Researcher: The target is a superoxide dismutase from Terrisporobacter, with this sequence: MAIIHGNKDNPSIRGEVLFYQLDDGVYIKAYIIGIPDTNSKGEPTKFHGFHIHERGDCTIDKSEDPFPSVGSHFNPNNNIHPFHSGDLPPILSANGIGILSVFTNSFRVIDILERSIILHEDRDDFTSQPSGMSGKKIACGVILPYHY

The starting design is a 94-residue minibinder: LERRYPNARLIYERDGDRGRLTAHYARRPRRRFLRLNAENAAVLLREAYGFSDVRLRIDDRGGRSRVTVRFRAPDDDVSPETALAAFATYVRQL

In silico complex, binder last:
């Protein structure tokens, strides 16, 4: 499970991402609120890039790069975007609410523990390297074990 | 245009403004997740790329599975490579 918090410029973003380990893959459920309708350039946004990064360090420093310590997309098999193991389907938002339910066999839950999940301000274009031109990172959460 | 993944072969086909994206699975995925991911892909194609008349079909018989999304592309269309990559992010993961 990851608890989602917005960056300095998007303090209203909050939510959770659940990762259910099944026999044949991972079922992912995301619920995020406070998502802006425009990016930092004032352009309308609807889909948001959604990626697992290699380091679970959601620290915000003074730089203009939000969440600078998360590293690159989680990529254990040395693929290119959009086929990194951490390259998830994007979040569609409406009225500040983003919901996604999707299945993946690209990793096991244990492979992503203590890594980060990142929401971007812009749409993933599914072709550009390294992040699909998804824009700034607007929210981050550390993926931690969840029992019950 | 065609791309191969460990459990799936994906094909993009076009005839004028009508198109088809197909995933052929070597091993049968669970039907509920096949539908879940395929429906998400269809929504993205419609809402991000402006595809119309989007119809999803799942053929899940005979020990193999096939997902087909038929569509009508807008005048300002995305490339075949981009459409296939977007489709793949949902359906190759089954």
């Amino acid at each position: 499970m990851a608890i989602i918090h917005g960056n300095k410029d998007n303090p209203s973003i909050r939510g959770e991402v659940l990762f259910y380990q099944l026999d044949d893959g991972v079922y992912i459920k995301a619920y995020i609120i406070g998502i802006p309708d425009t990016n930092s350039k004032g352009e309308p946004t609807k889909f948001h890039g959604f990626h697992i990064h290699e380091r679970g360090d959601c620290t915000i420093d003074k730089s203009e790069d939000p969440f600078p310590s998360v590293g690159s997309h989680f990529n254990p098999n040395n693929n290119i975007h959009p086929f990194h193991s951490g390259d998830l389907p994007p979040i569609l938002s409406a009225n500040g609410i983003g919901i996604l339910s999707v299945f993946t066999n690209s990793f096991r839950v244990i492979d992503i523990l203590e890594r980060s999940i990142i929401l971007h301000e812009d749409r993933d274009d599914f072709t550009s390297q390294p992040s699909g031109m998804s824009g700034k990172k607007i929210a981050c959460g550390v993926i931690l074990p969840y029992h019950y | 245009l065609e791309r191969r993944y460990p459990n799936a072969r994906l094909i993009y086909e076009r005839d004028g403004d009508r198109g088809r994206l197909t995933a052929h699975y070597a091993r049968r995925p669970r039907r509920r997740f096949l539908r879940l991911n395929a429906e998400n892909a269809a929504v993205l194609l419609r809402e991000a790329y402006g595809f119309s008349d989007v119809r999803l079909r799942i053929d899940d018989r005979g020990g193999r599975s096939r997902v087909t999304v038929r569509f009508r592309a807008p005048d300002d269309d995305v490339s075949p490579e981009t459409a296939l990559a977007a489709f793949a992010t949902y359906v190759r993961q089954l």

How does it sit?

Modeller: Mainly on two helices. The first lays binder F33, L36, N37 and N40 against target strands carrying L22, Y27 and S101 to F103, then reaches loop residues K46, F47 and F126. The second meets target P82, F83, P89 and F126, and the binder's tail runs beside target F103 to N105. All structures and outcomes here are computed, and none has been checked by experiment.

Researcher: Would Y5F be a step backward for this binder?

Modeller: No, a predicted step forward. On the binder's first strand, either ring rests against target F83, and binder R3 now joins in. Shedding the hydroxyl may suit that nonpolar contact. This candidate becomes the working design.

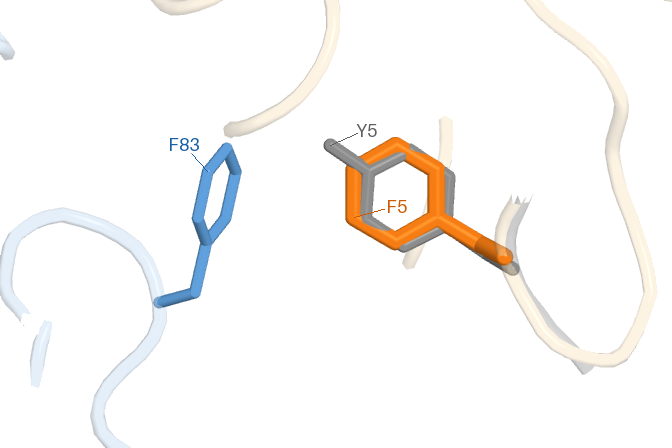
Y5F beside target F83, with the old side chain gray, the new one orange and target residues blue. Each close-up shows one of several predicted models, with close polar atoms joined by dashes; a bond that most other predictions lack is treated as absent in the text.

Researcher: Does N37F tend to improve or spoil binding?

Modeller: It is predicted to spoil it badly. Binder N37, in the first helix, hydrogen-bonds to the backbone of target F103. Phenylalanine cannot make that bond and needs more room, which may be the problem, but the candidate has no reliable placement to examine. N37 stays.

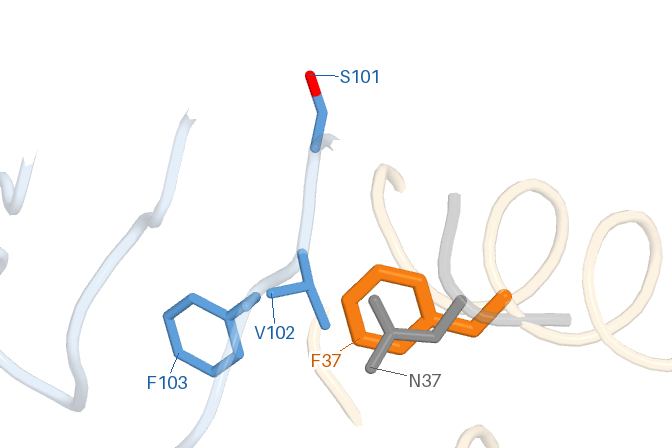
N37F with target S101, V102 and F103.

Researcher: Will the target be bound less tightly after T89V?

Modeller: No, more tightly, by prediction. In the working design, this second-helix threonine touches target P89 and F126; valine keeps both and adds P82. Replacing a hydroxyl with a methyl preserves the shape and probably suits these nonpolar rings. V89 is carried forward.

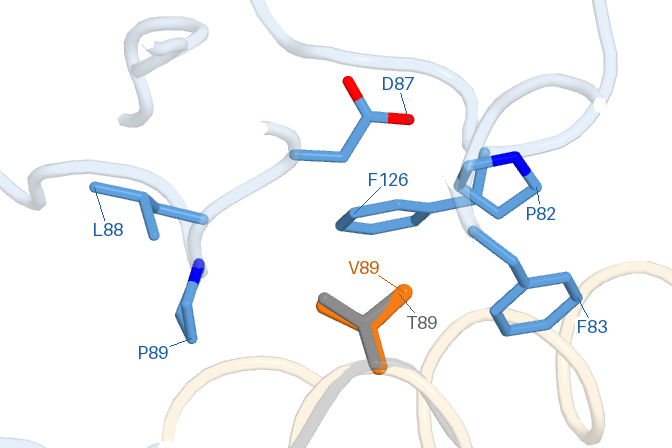
T89V among target P82, P89 and F126.

Researcher: Is F33V together with A86Y a neutral change?

Modeller: No, it is highly detrimental to predicted binding. Binder F33 spans target L22, Y27 and F103, whereas valine reaches only F103. In the second helix, tyrosine at 86 touches target F126, as alanine does. Binder Y49 gains contacts with target R123, D124 and F126, but binder V89 loses P82. Lost coverage or crowding could be responsible, and neither substitution can be blamed alone. Both are dropped.

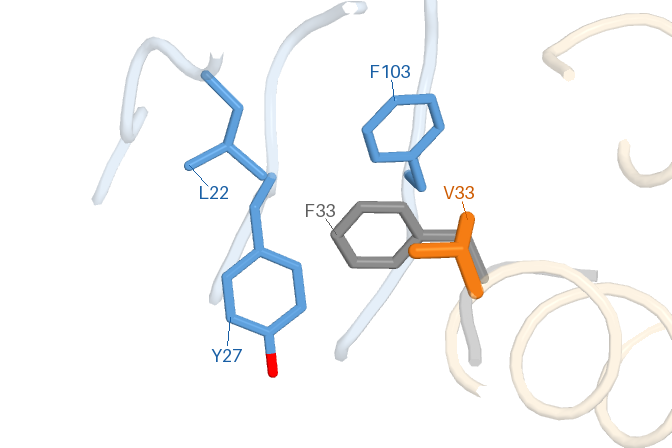
F33V with target L22, Y27 and F103.

Researcher: Does binding rise after A48Q?

Modeller: Yes, it is predicted to rise. In the first helix, alanine touches target F47 and bonds to R123 through its own backbone. Glutamine keeps F47, lies against R123 and hydrogen-bonds to the backbone of D124, while binder Y49 gains contact with target F126. The longer reach and polar tip seem to suit this loop. Q48 joins the working design.

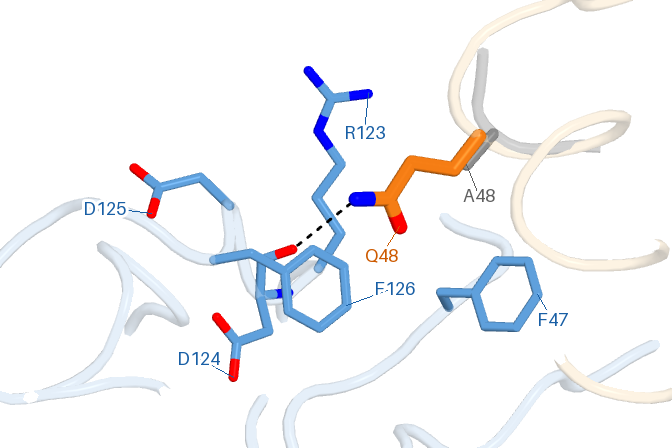
A48Q with target F47, R123 and D124.

Researcher: Could Q93R boost affinity?

Modeller: No, predicted binding stays about level. In the binder's tail, glutamine hydrogen-bonds to target T104, N105 and S106. Arginine keeps the S106 bond and the backbone pairing with N105, and bonds to the backbone of target F83, H84 and S85. However, the T104 bond goes, as does binder L94's bond to N105. The exchange apparently evens out, so Q93 remains.

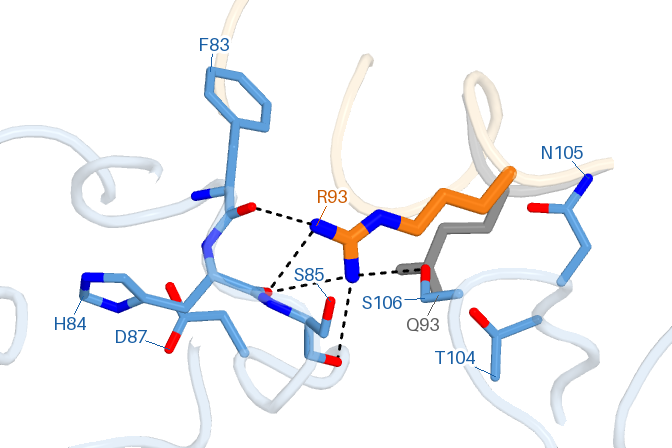
Q93R with target F83 to S85 and T104 to S106.

Researcher: Would F33M set the binder back?

Modeller: No, in the model it is more like standing still. Methionine keeps target Y27 and F103 but gives up L22, while binder R30 gains contact with target D24. A flexible nonpolar chain seems an adequate substitute for the ring. F33 stays.

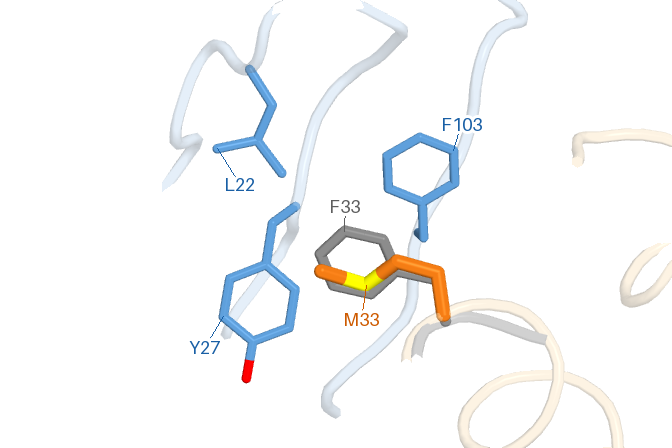
F33M with target L22, Y27 and F103.

Researcher: Do P29V and L94M together help or hurt?

Modeller: They help predicted binding. Binder position 29, in a loop, has no lasting target contact as either residue. At the tail's end, methionine touches target F103 as leucine does, though the backbone bond to N105 goes. Binder R30 gains contact with target D24. Removing proline might let that loop adjust, or methionine might fit better; the pair cannot be separated. Both are carried forward.

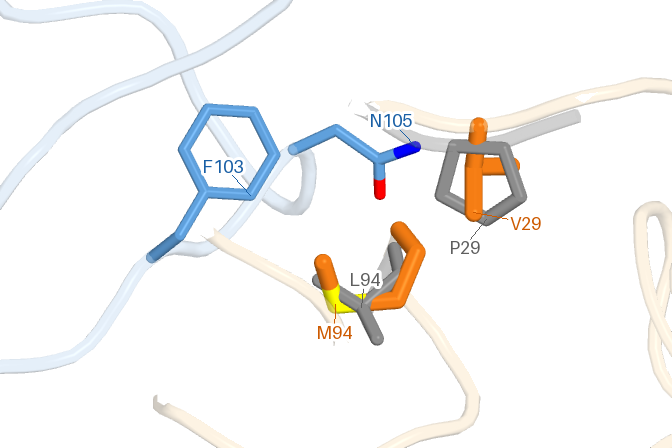
L94M and P29V, with target F103 and N105.

Researcher: Will the grip be looser after F33L?

Modeller: No, it is expected to be about as tight. Leucine keeps only target F103, losing L22 and Y27. Binder N40 gains target V102, and binder R30 stops pressing on D24. Valine also reaches only F103, so those lost contacts alone are unlikely to explain the drop with F33V and A86Y. The working design keeps F33.

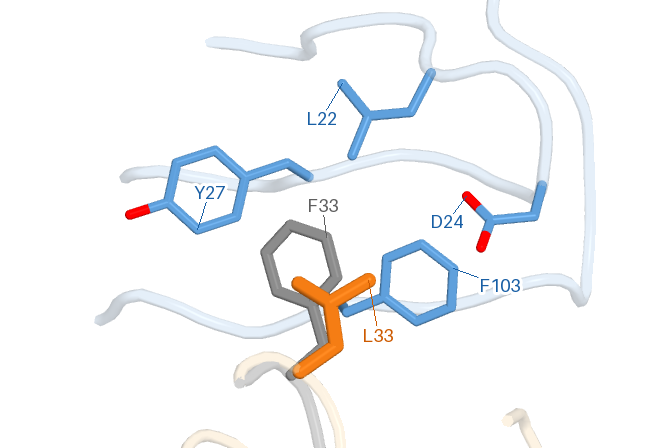
F33L with target L22, D24, Y27 and F103.

Researcher: Is Q93R neutral in the current working design?

Modeller: Yes, it is predicted to be neutral here too. Arginine swaps glutamine's hydrogen bond to target T104 for one to S106 and retains the backbone pairing with N105. Its bonds to target F83 through S85 do not recur, so they look undependable. Q93 stays.

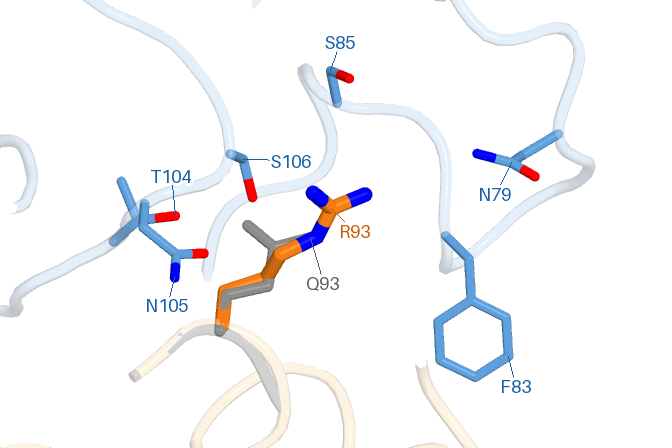
Q93R with target F83, S85 and T104 to S106.

Researcher: Does binding go up after Y49W?

Modeller: No, it stays roughly flat in the prediction. Either first-helix aromatic lies against target F126, so the larger ring finds no new partner, and binder L44 loses target P90. Y49 is retained.

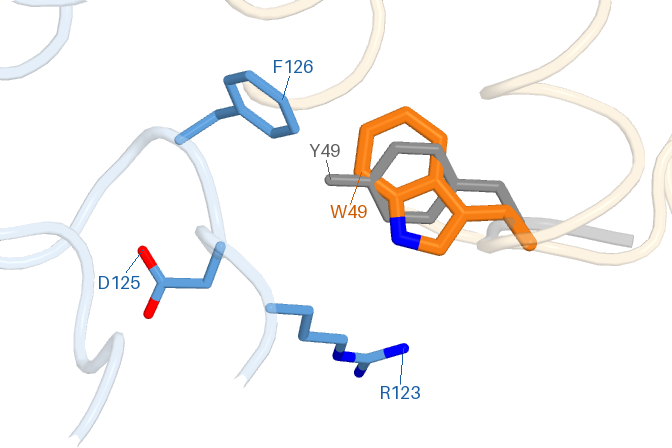
Y49W with target R123, D125 and F126.

Researcher: Could R92M with Q93H strengthen binding?

Modeller: No, it is expected to stay about level. In the tail, methionine touches target F83 as arginine does. Histidine rests on target T104 and S106 and keeps the backbone pairing with N105, but lacks the T104 hydrogen bond. Binder Y49 and A88 lose target F126 and F83, respectively. The preserved backbone pairing may matter more than these side chains. Neither substitution is kept.

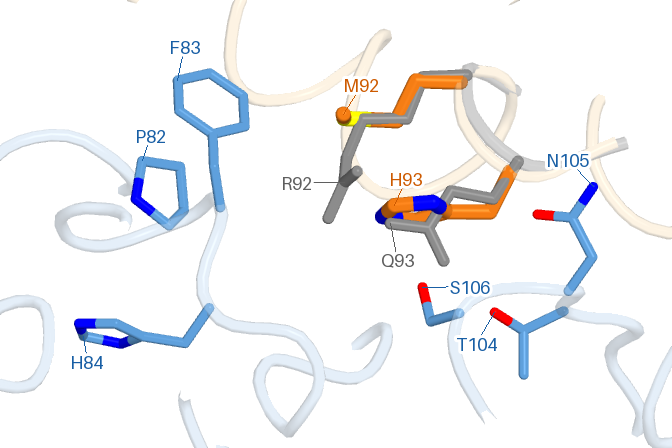
Q93H and R92M, with target F83 and T104 to S106.

Researcher: Would V78P be a step backward?

Modeller: No, predicted binding hardly moves. Neither residue in this binder loop holds a contact with the target. Elsewhere, binder N40 gains target V102 and binder R30 stops pressing on D24, with no evident net effect. V78 stays.

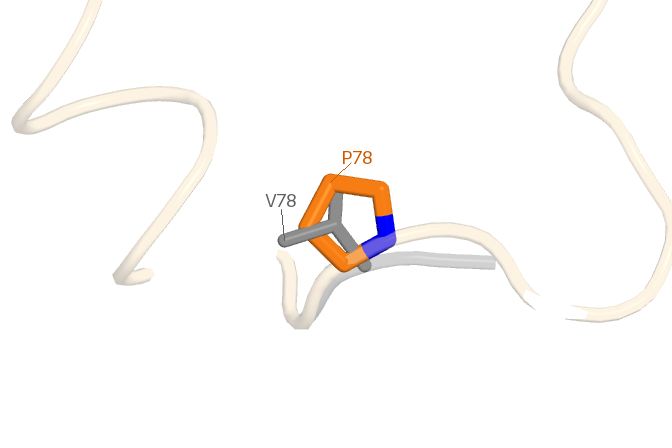
V78P, with no target residue near enough to draw.

Researcher: Does A88L improve or spoil binding?

Modeller: It spoils predicted binding severely. Both alanine and leucine, in the second helix, touch target F83, and binder R92 even gains a hydrogen bond to the backbone of target H84. The contacts do not explain the drop, though leucine may be too bulky so near F83. A88 stays.

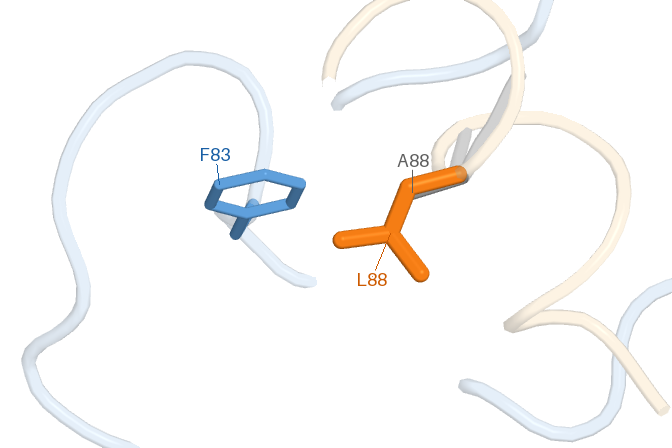
A88L beside target F83.

Researcher: Will the target be held less tightly after R28Q?

Modeller: No, about equally tightly in the model. Neither side chain at this binder loop position engages the target steadily, so the charge seems dispensable. The working design is unchanged.

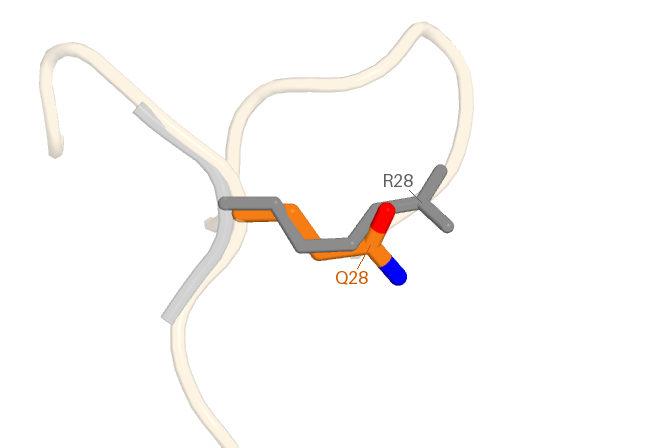
R28Q, with no target residue close enough to show.

Researcher: Is L36W neutral for binding?

Modeller: No, it is predicted to be detrimental. Leucine in the first helix fits against target Y27, S101 and V102, but tryptophan keeps only Y27. Binder F33 also loses Y27, and binder R30 stops pressing on target D24. The broad ring probably fits poorly and displaces its neighbours. L36 stays.

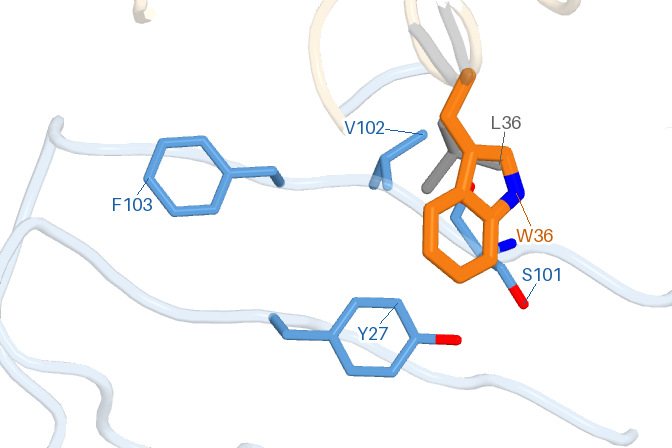
L36W with target Y27 and S101 to F103.

Researcher: Does binding rise with R14Q?

Modeller: No, the prediction is essentially flat. This position on the binder's second strand has no persistent target contact before or after. Binder Q48 gains a backbone hydrogen bond to target R123, without apparent benefit. R14 stays.

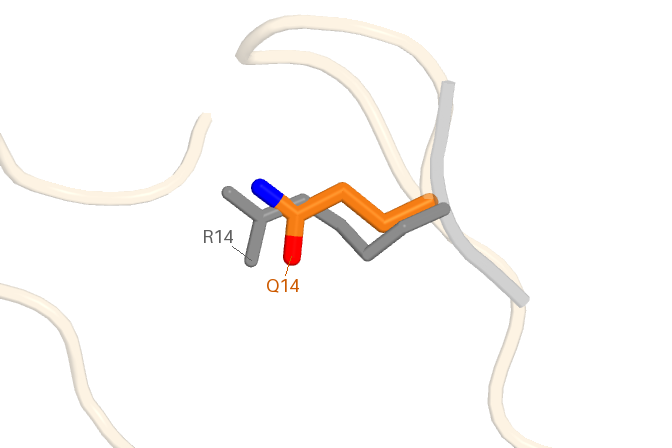
R14Q, with no target residue within drawing range.

Researcher: Which design comes out best overall?

Modeller: The one carrying Y5F, P29V, A48Q, T89V and L94M. Its interface is modelled with confidence, and it is predicted to bind far better than the start. Its sequence is: LERRFPNARLIYERDGDRGRLTAHYARRVRRRFLRLNAENAAVLLREQYGFSDVRLRIDDRGGRSRVTVRFRAPDDDVSPETALAAFAVYVRQM

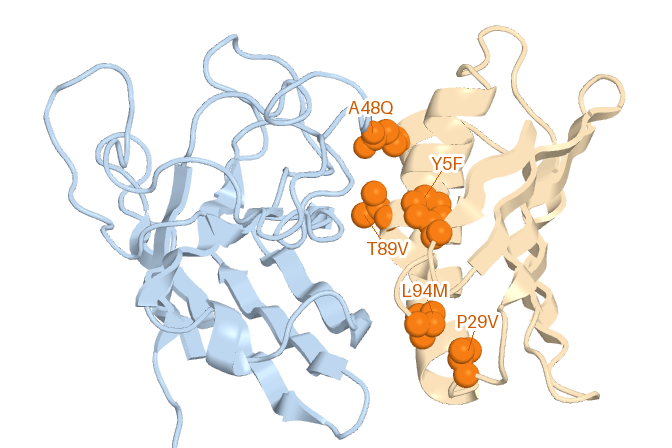
The final complex, with the target pale blue, the binder pale orange and the side chains that differ from the start as orange spheres.

Researcher: What does this target want from a binder?

Modeller: The predictions favor closely fitted nonpolar side chains, supported by hydrogen bonds to the target's backbone. Against the target's strands, they favor leucine at binder 36, asparagine at 37 and a sizeable nonpolar residue at 33, where phenylalanine, methionine and leucine perform similarly. Against its loops, they favor phenylalanine at binder 5 and alanine at 88 beside target F83, valine at 89 among target P82, P89 and F126, and glutamine at 48 reaching target D124. V29 and M94 are supported only as a pair.

Binder N40's hydrogen bond, L44's nonpolar contacts and the salt bridges from R30 and E47 also carry the modelled interface, though no candidate varies them. Binder positions 49, 92 and 93 tolerate the substitutions tried without gain, as do 14, 28 and 78 away from the target. The predictions argue against F33V combined with A86Y, and against extra bulk at binder 36, 37 or 88.